# An antibody Fv against a helix and loop of chorismate mutase

The surface covered in this study lies on a chorismate mutase from Sphingomonadaceae. It runs along one helix, through a short loop and into the start of the next helix, mixing charged side chains with small and hydrophobic ones. Nothing was measured, and every structure and outcome described here came from computational prediction.

Target sequence: MTDQTLAELERIRKDIESLDHDIVALVARRLDLCRAVAPLKMSAGLEAHIPHRVQLVIDRWMSHAVERGINPELMRSICGQIIAEGETLQIEKMQQAESSS

Starting Fv: VH: DVQLQESGPSLVKPSQTLSLTCSVTGDSITSGLLSWIRKFPGNRLEYMGYVNFEDRTNYNPSLKSRISITRDTSKNQYYLDLNSVTTEDTATYYCANILNSYWGQGTLVTVSA VL: DIVLTQSPATLSVTPGNSVSLSCRASQSVSTVLHWYQQKSHESPRLLIKYASTRHSGIPSRFSGSGSGTDFTLSINSVETEDFGMYFCQQLGYSHLTFGGGTKLEIK

The predicted pose of the binder on its target:
Amino acid sequence: MTDQTLAELERIRKDIESLDHDIVALVARRLDLCRAVAPLKMSAGLEAHIPHRVQLVIDRWMSHAVERGINPELMRSICGQIIAEGETLQIEKMQQAESSS
Amino acid sequence: DVQLQESGPSLVKPSQTLSLTCSVTGDSITSGLLSWIRKFPGNRLEYMGYVNFEDRTNYNPSLKSRISITRDTSKNQYYLDLNSVTTEDTATYYCANILNSYWGQGTLVTVSA
Amino acid sequence: DIVLTQSPATLSVTPGNSVSLSCRASQSVSTVLHWYQQKSHESPRLLIKYASTRHSGIPSRFSGSGSGTDFTLSINSVETEDFGMYFCQQLGYSHLTFGGGTKLEIK
């Protein structure tokens, strides 16, 4: 029984590790898109941080969380951090473009 | 500021459909859980269901065969349809965005012959 | 369905005293439980979100605690404006539910 329990725990751990790879890959893809939006924001005269858009995105993540039975405050925290990093990448790209001219 | 306001009939006959509108001002309905809640005589609250920003719905199982919640983003409104009402559906109906805690004033609907 | 059982059904208190209201869930809702106040002829007012976080503008005499299945709303030094109905609500399961409520009334 103890050996069988440990084997089952190891199978679940492997599944979790596979999901961890997917989560990191999806976050990386999202950040790539955030970076790609920077020149478009510059052309439109927009700043990297748009408070009403940030709140809209966070609210949508929290709605997804409720639908899936996940703590919405966890999703607020994760979403907020991903958005902040995306904005940092956009600001860096916008600053590079201004310095090149 | 955000305001929600219920509108619709105050009296509905048994077996008819109760139709209510929630009009939202000061914010768009493109986020959150656009909800309907009702309070029965005797102060019991019942969460009826919601429609989300992707038009996905979640309904109280006790109402699932009779309820429909829909929205119209161009009018910034969302709606409740409750079919085949009985006198037991007499209640004050609230629209609400529960994630942001915005509530309408409530509208009393009486179901009577 | 997650059933939320509130006790007591009615609580009589003299203004200035402190009270605690109980909400018990039929299965764990983690910390995804809210507390609402509803006075006569008013819409529900969010007091505490996620078991223990006071909503913006709510007086500090209101506090919440608990996780899992047992939750408490505490009101220190009850004021006359606090009388009315109190409801718990869960968001930690497939469809949202309210408790049956506790009526807070003057002794």

Numbering is sequential along each chain and follows no antibody scheme. Binder residues are marked heavy or light, and all others belong to the target. Each trial was built on and compared with the incumbent, the best design up to that point. The first incumbent was the starting Fv, which could not be placed reliably on the target.

## Trial 1: heavy L33Q

This mutation made a leucine in CDR-H1 polar; its original contacts were unknown. In silico, affinity declined relative to the incumbent. The variant could not be placed either, leaving no structural explanation, and it was dropped.

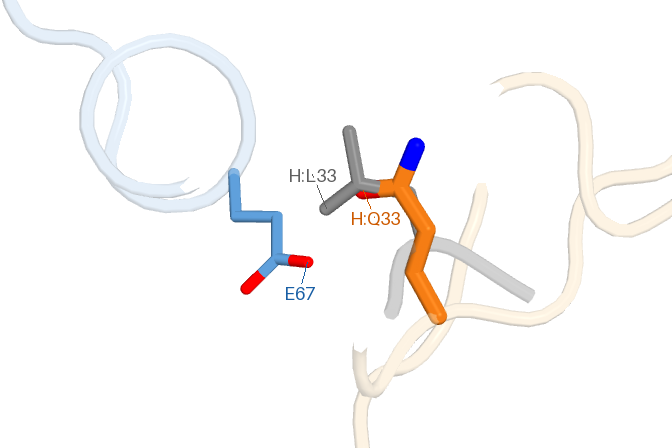
Heavy L33Q near target E67, with the old binder laid onto the new pose (old side chain gray, new one orange, target residues blue). In every panel, a dashed line is a polar contact in that particular model; a bond that most other predictions lack is treated as absent in the text.

## Trial 2: heavy T30V + S31R + F53E

Two CDR-H1 residues and a CDR-H2 phenylalanine changed together, none with known contacts. With these installed, the Fv was predicted to be an inferior binder. Its placement remained uncertain, no single mutation could be blamed, and the starting Fv was retained.

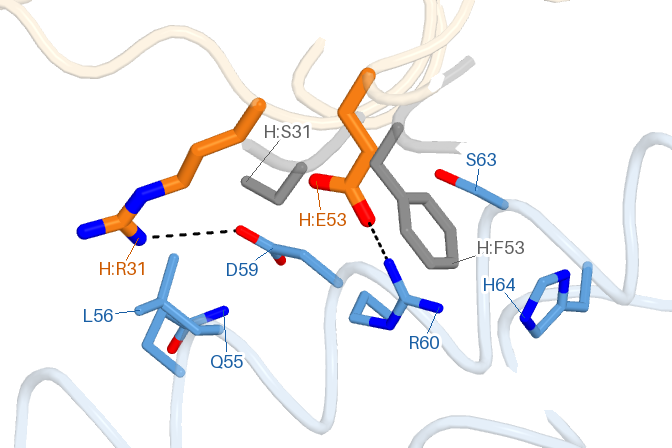
Heavy F53E and S31R with target Q55, L56, D59, R60, S63 and H64.

## Trial 3: light S94G

A CDR-L3 serine, also without known contacts, lost its side chain. The variant's predicted affinity rose above the incumbent's, and it took over. A credible complex now emerged, with light G94 grazing target V66. So slight a contact explains little, but glycine may have given the loop room or flexibility to settle.

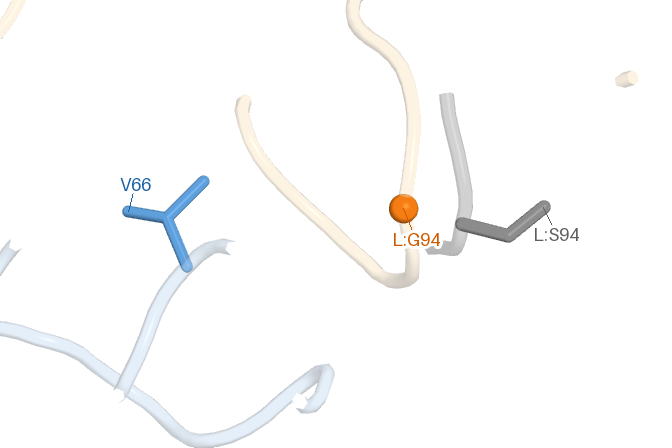
Light S94G beside target V66.

## Trial 4: heavy R56F

Heavy R56, in CDR-H2, formed a salt bridge with target E67. With phenylalanine there, the complex was expected to form less readily, and the arginine stayed. The variant had no dependable pose. An aromatic ring cannot balance a carboxylate's charge, so the lost bridge was the likely cause.

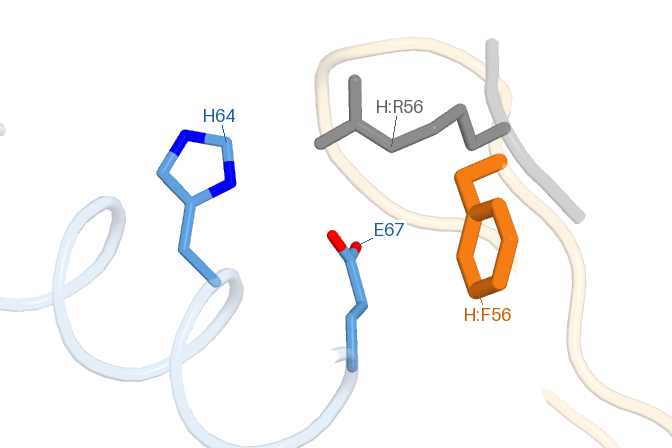
Heavy R56F with target H64 and E67.

## Trial 5: heavy N100Q

Heavy N100, in CDR-H3, hydrogen-bonded to target D59. For the longer amide, the prediction was essentially unchanged binding. Glutamine kept the bond and rested against D59, while light T31 lost a hydrogen bond to target N71. Gain and loss may have cancelled, and the incumbent stood.

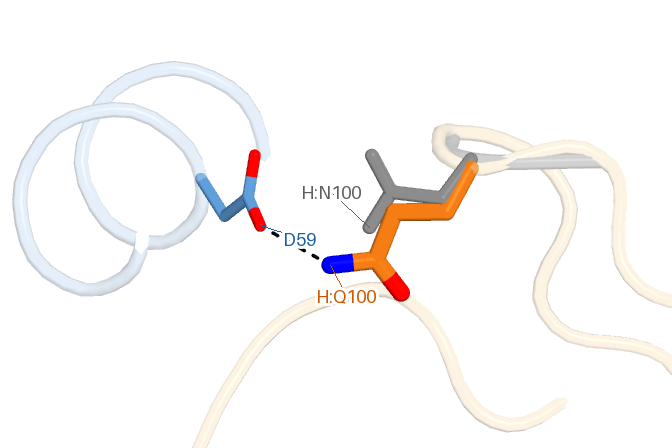
Heavy N100Q beside target D59.

## Trial 6: heavy S31D + heavy L33R + light G94D

Heavy S31 brushed target L56, D59 and R60, heavy L33 lay against S63 and V66, and light G94 skimmed V66. All three became charged. Computed affinity fell steeply, and the set was discarded. No reliable complex remained. Burying charge near a valine is costly, as is bringing aspartate toward D59, but these effects could not be separated.

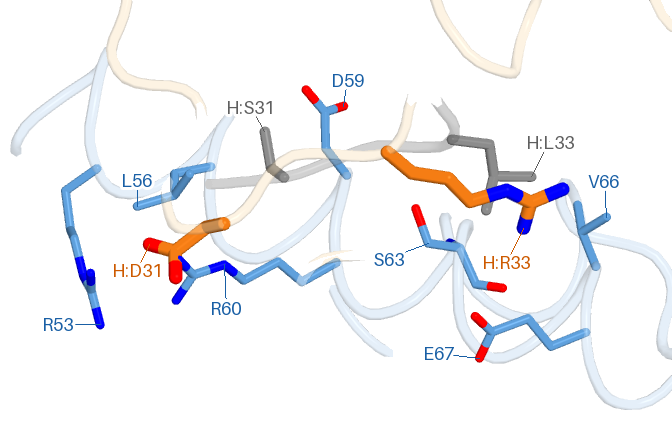
Heavy L33R and S31D, laid onto the earlier pose, with target residues including D59, R60, S63 and V66.

## Trial 7: heavy L99F

Heavy L99, in CDR-H3, nestled against target M62 and S63. Phenylalanine was predicted to make a poorer binder and was not kept. The placement became uncertain, perhaps because a broad, rigid ring did not fit against the helix.

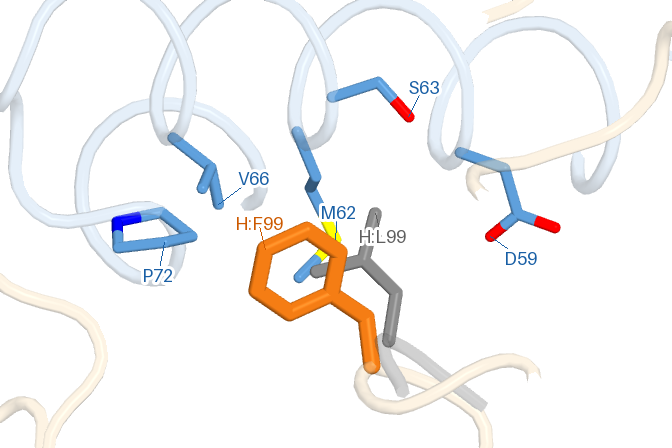
Heavy L99F, laid onto the earlier pose, with target D59, M62, S63, V66 and P72.

## Trial 8: heavy L99I

The same leucine, on target M62 and S63, was exchanged for its isomer. Modelled affinity rose, making this variant the incumbent. Isoleucine kept both contacts and reached target D59, while heavy S31 settled against L56. The site apparently suited an aliphatic group of this size, and branching nearer the backbone seemed to improve the fit.

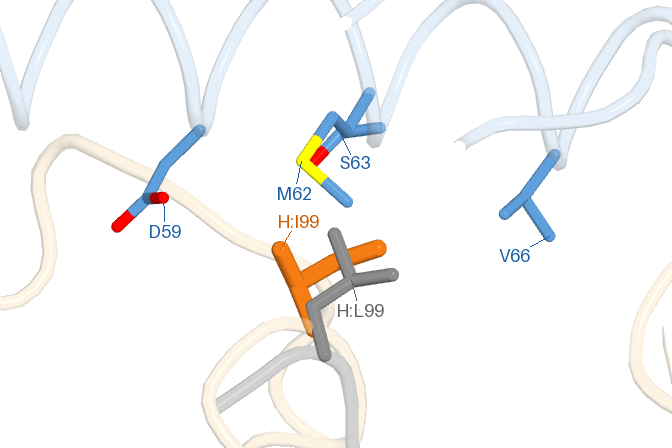
Heavy L99I with target D59, M62, S63 and V66.

## Trial 9: heavy Y50F + light S30T

Heavy Y50, in CDR-H2, leaned on target E67, and light S30, in CDR-L1, just reached N71. After both mutations, the complex was expected to form far less readily, and neither was adopted. The pose was no longer trustworthy. Removing a hydroxyl beside a glutamate may have hurt, though the added methyl in the light chain could also have been responsible.

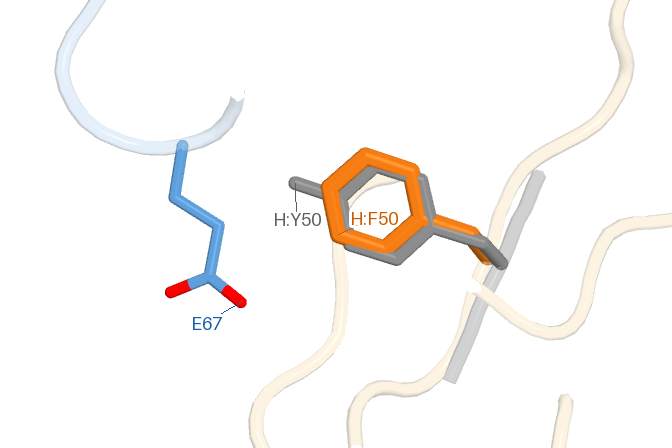
Heavy Y50F beside target E67.

## Trial 10: heavy Y50H

Here the tyrosine against target E67 changed alone, to a smaller polar ring. Binding was predicted to stay about level, so the incumbent remained. Histidine hydrogen-bonded to E67, but heavy R56 lost its salt bridge to that residue and light T31 its bond to target N71. The new bond seemed only to replace what was lost.

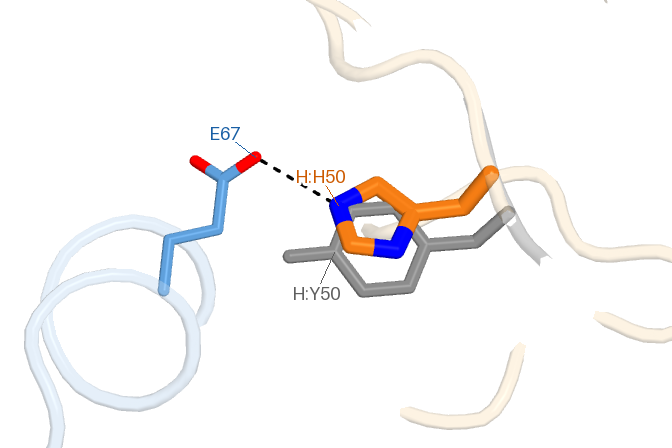
Heavy Y50H beside target E67.

## Trial 11: heavy I99N + light L91H + light G92H

Heavy I99 covered target D59, M62 and S63. In CDR-L3, light L91 pressed on V66, and light G92 lay at the edge of V66 and G69. In silico, affinity dropped sharply, and the variant was rejected. It could not be placed with confidence. Polar replacements for two hydrophobic contacts were a plausible cause, although no mutation was isolated.

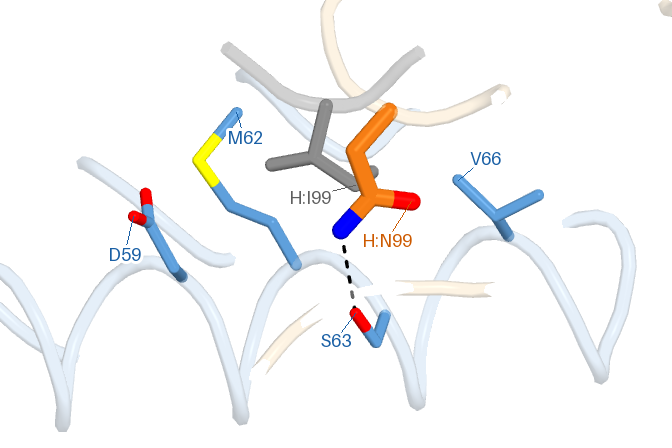
Heavy I99N with target D59, M62, S63 and V66.

## Trial 12: heavy T30D + L34W

In CDR-H1, heavy T30 made a backbone hydrogen bond to target R60, while heavy L34 had no lasting target contact. The pair was predicted to give a superior binder and joined the incumbent. Aspartate kept the bond and added a salt bridge to R60; tryptophan stayed clear of the target. Heavy N100 regained a hydrogen bond to target D59, though heavy D27 drew near that like charge. The bridge may have helped, but so might tryptophan, by reshaping the loop's support.

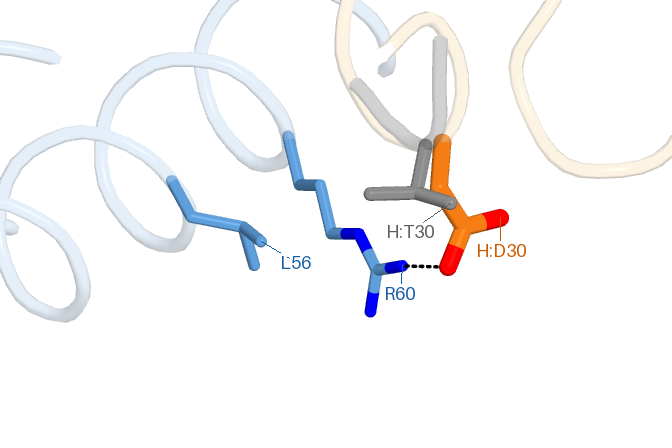
Heavy T30D with target L56 and R60.

## Trial 13: heavy D30E + heavy N52R + light S30Y

Heavy D30 held target R60 by a backbone bond and a salt bridge. Heavy N52, in CDR-H2, lay against E67 and hydrogen-bonded to it, and light S30 grazed N71. Predicted affinity sank far below that of the incumbent, which was kept. No credible pose survived. The charges looked complementary, but every replacement was larger, so crowding was one possible explanation.

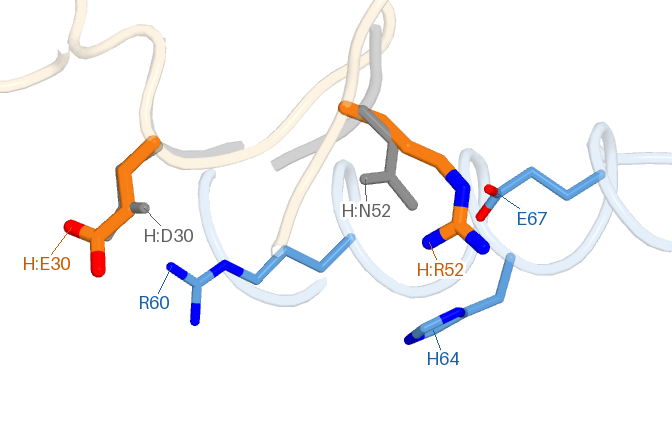
Heavy N52R and D30E, laid onto the earlier pose, with target R60, H64 and E67.

## Trial 14: heavy L33I

Heavy L33 sat against target S63, V66 and E67. With its isomer in place, the complex was expected to form much less readily, and leucine stayed. The binder lost its defined placement. Since glutamine had also fared worse here, the position probably needed both leucine's hydrophobicity and its shape. The swap that suited heavy position 99 did not transfer.

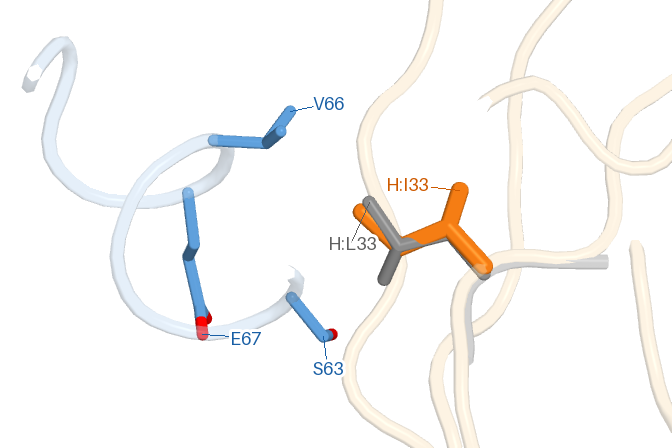
Heavy L33I with target S63, V66 and E67.

## Trial 15: heavy N52S + light H55D

Heavy N52 touched and hydrogen-bonded to target E67, whereas light H55, in CDR-L2, made no persistent target contact. The prediction was improved binding, and both mutations were carried forward. Serine only brushed E67, and aspartate remained away from the target. These contacts did not explain the gain, although the asparagine's bond was evidently dispensable in this combination.

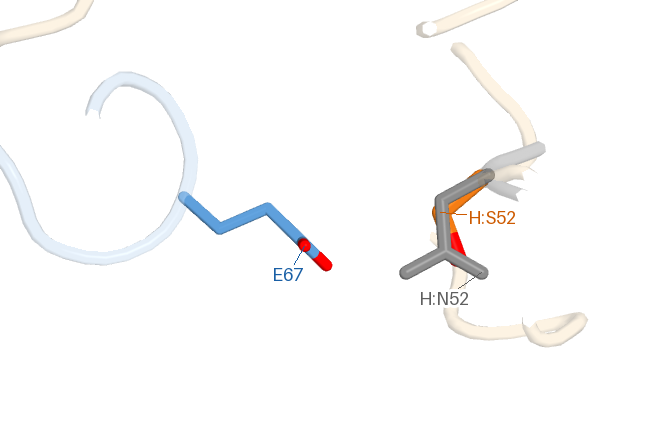
Heavy N52S beside target E67.

## Trial 16: heavy L33D + light G92L

Heavy L33 still rested on target S63, V66 and E67, and light G92 skirted V66, G69 and I70. Computed affinity declined severely, and the pair was set aside. The complex could no longer be modelled reliably. A carboxylate beside V66 and E67 was the natural suspect, given earlier results at heavy position 33, but this trial could not separate the mutations.

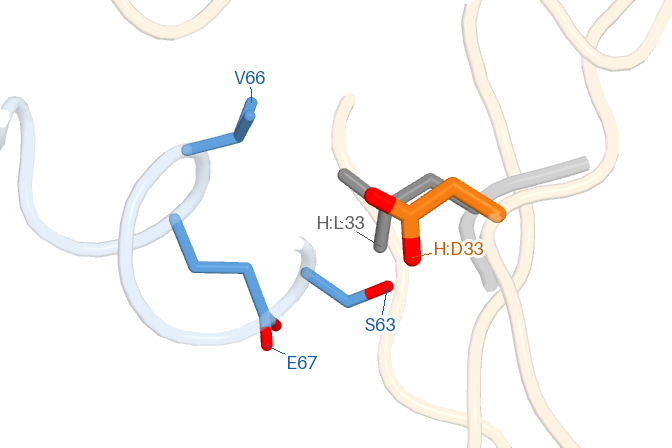
Heavy L33D, laid onto the earlier pose, with target S63, V66 and E67.

## Trial 17: heavy I29M

Heavy I29, in CDR-H1, had no sustained contact with the target. With methionine installed, the Fv was predicted to bind better and became the incumbent. Methionine made no steady contact either, but heavy S31 came to rest on target D59, heavy D27 no longer lay close to that like charge, and heavy D30 lost its bridge to target R60. A shift of the loop probably outweighed the lost bridge.

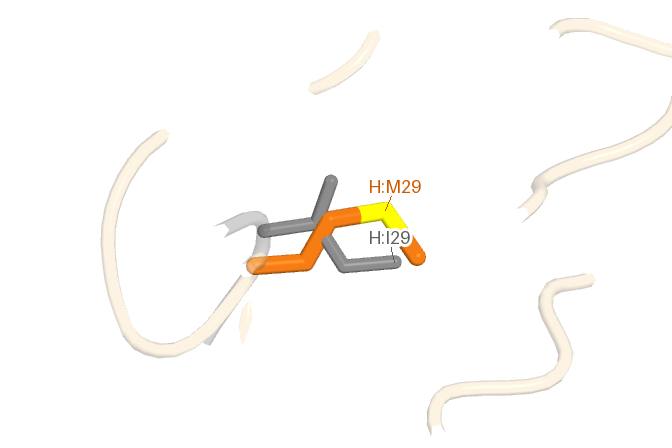
Heavy I29M, with no target residue close enough to be drawn.

## Trial 18: heavy D27S + light L91I + light G92L

Heavy D27, in CDR-H1, now had no stable target contact. Light L91 lay on target V66, and light G92 just reached G69 and I70. Predicted affinity rose above the incumbent's, and all three mutations were kept. Heavy S27 stayed off the target, light I91 lightly touched V66 and P72, and light L92 fitted against I70. That hydrophobic pairing may have contributed, though it was not tested alone. Its presence here also pointed to heavy L33D as the main liability in trial 16.

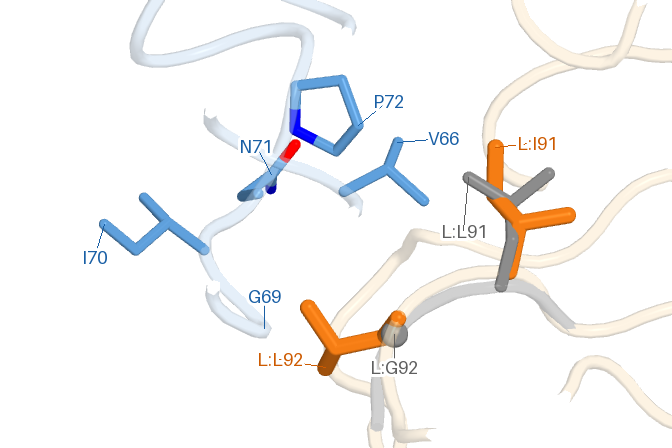
Light G92L and L91I with target V66, G69, I70, N71 and P72.

## The resulting design

The variant from trial 18 was the best overall, with a confidently modelled interface and far better predicted binding than the starting Fv. It carried heavy D27S + I29M + T30D + L34W + N52S + L99I and light H55D + L91I + G92L + S94G.

Final Fv: VH: DVQLQESGPSLVKPSQTLSLTCSVTGSSMDSGLWSWIRKFPGNRLEYMGYVSFEDRTNYNPSLKSRISITRDTSKNQYYLDLNSVTTEDTATYYCANIINSYWGQGTLVTVSA VL: DIVLTQSPATLSVTPGNSVSLSCRASQSVSTVLHWYQQKSHESPRLLIKYASTRDSGIPSRFSGSGSGTDFTLSINSVETEDFGMYFCQQILYGHLTFGGGTKLEIK

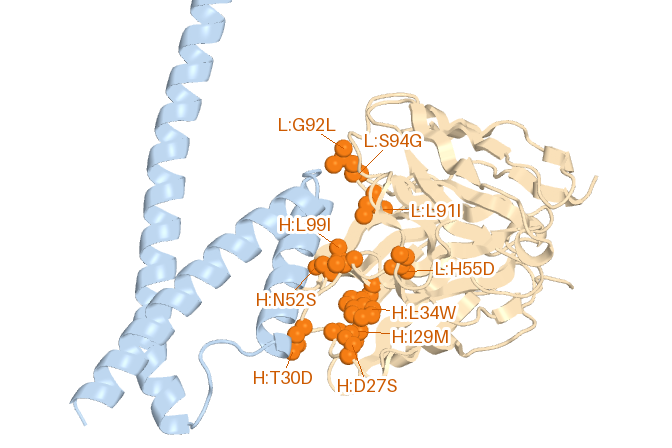
The whole final complex, with the target pale blue, the binder pale orange and side chains that differ from the start as orange spheres.

## What this target wants from a binder

Along the helix, the predictions favored closely fitted aliphatic side chains: leucine at heavy 33 against target S63, V66 and E67, and isoleucine at heavy 99 against M62 and S63. CDR-H1 added backbone hydrogen bonds, from heavy D30 to target R60 and from heavy G32 to S63. The small heavy S31 lay against D59 and R60, and the ring of heavy F53 covered R60, S63 and H64.

At target E67, the predictions favored a positive partner, heavy R56, with a polar ring alongside at heavy 50, where tyrosine and histidine performed about equally. Across the loop and the next helix, the favored design offered hydrophobic and aromatic surfaces: light L92 on target I70, light V32 on N71 and P72, and light Y50 on P72 and E73. Glycine was preferred at light 94, and methionine at heavy 29 helped without steady contact of its own.

The predictions disfavored every replacement tried for heavy L33, phenylalanine at heavy 56 or 99, and combinations that put charged or polar groups onto the hydrophobic contacts around target M62 and V66. Extra hydrogen bonds and salt bridges were no guarantee of progress, and shape appeared to matter at least as much.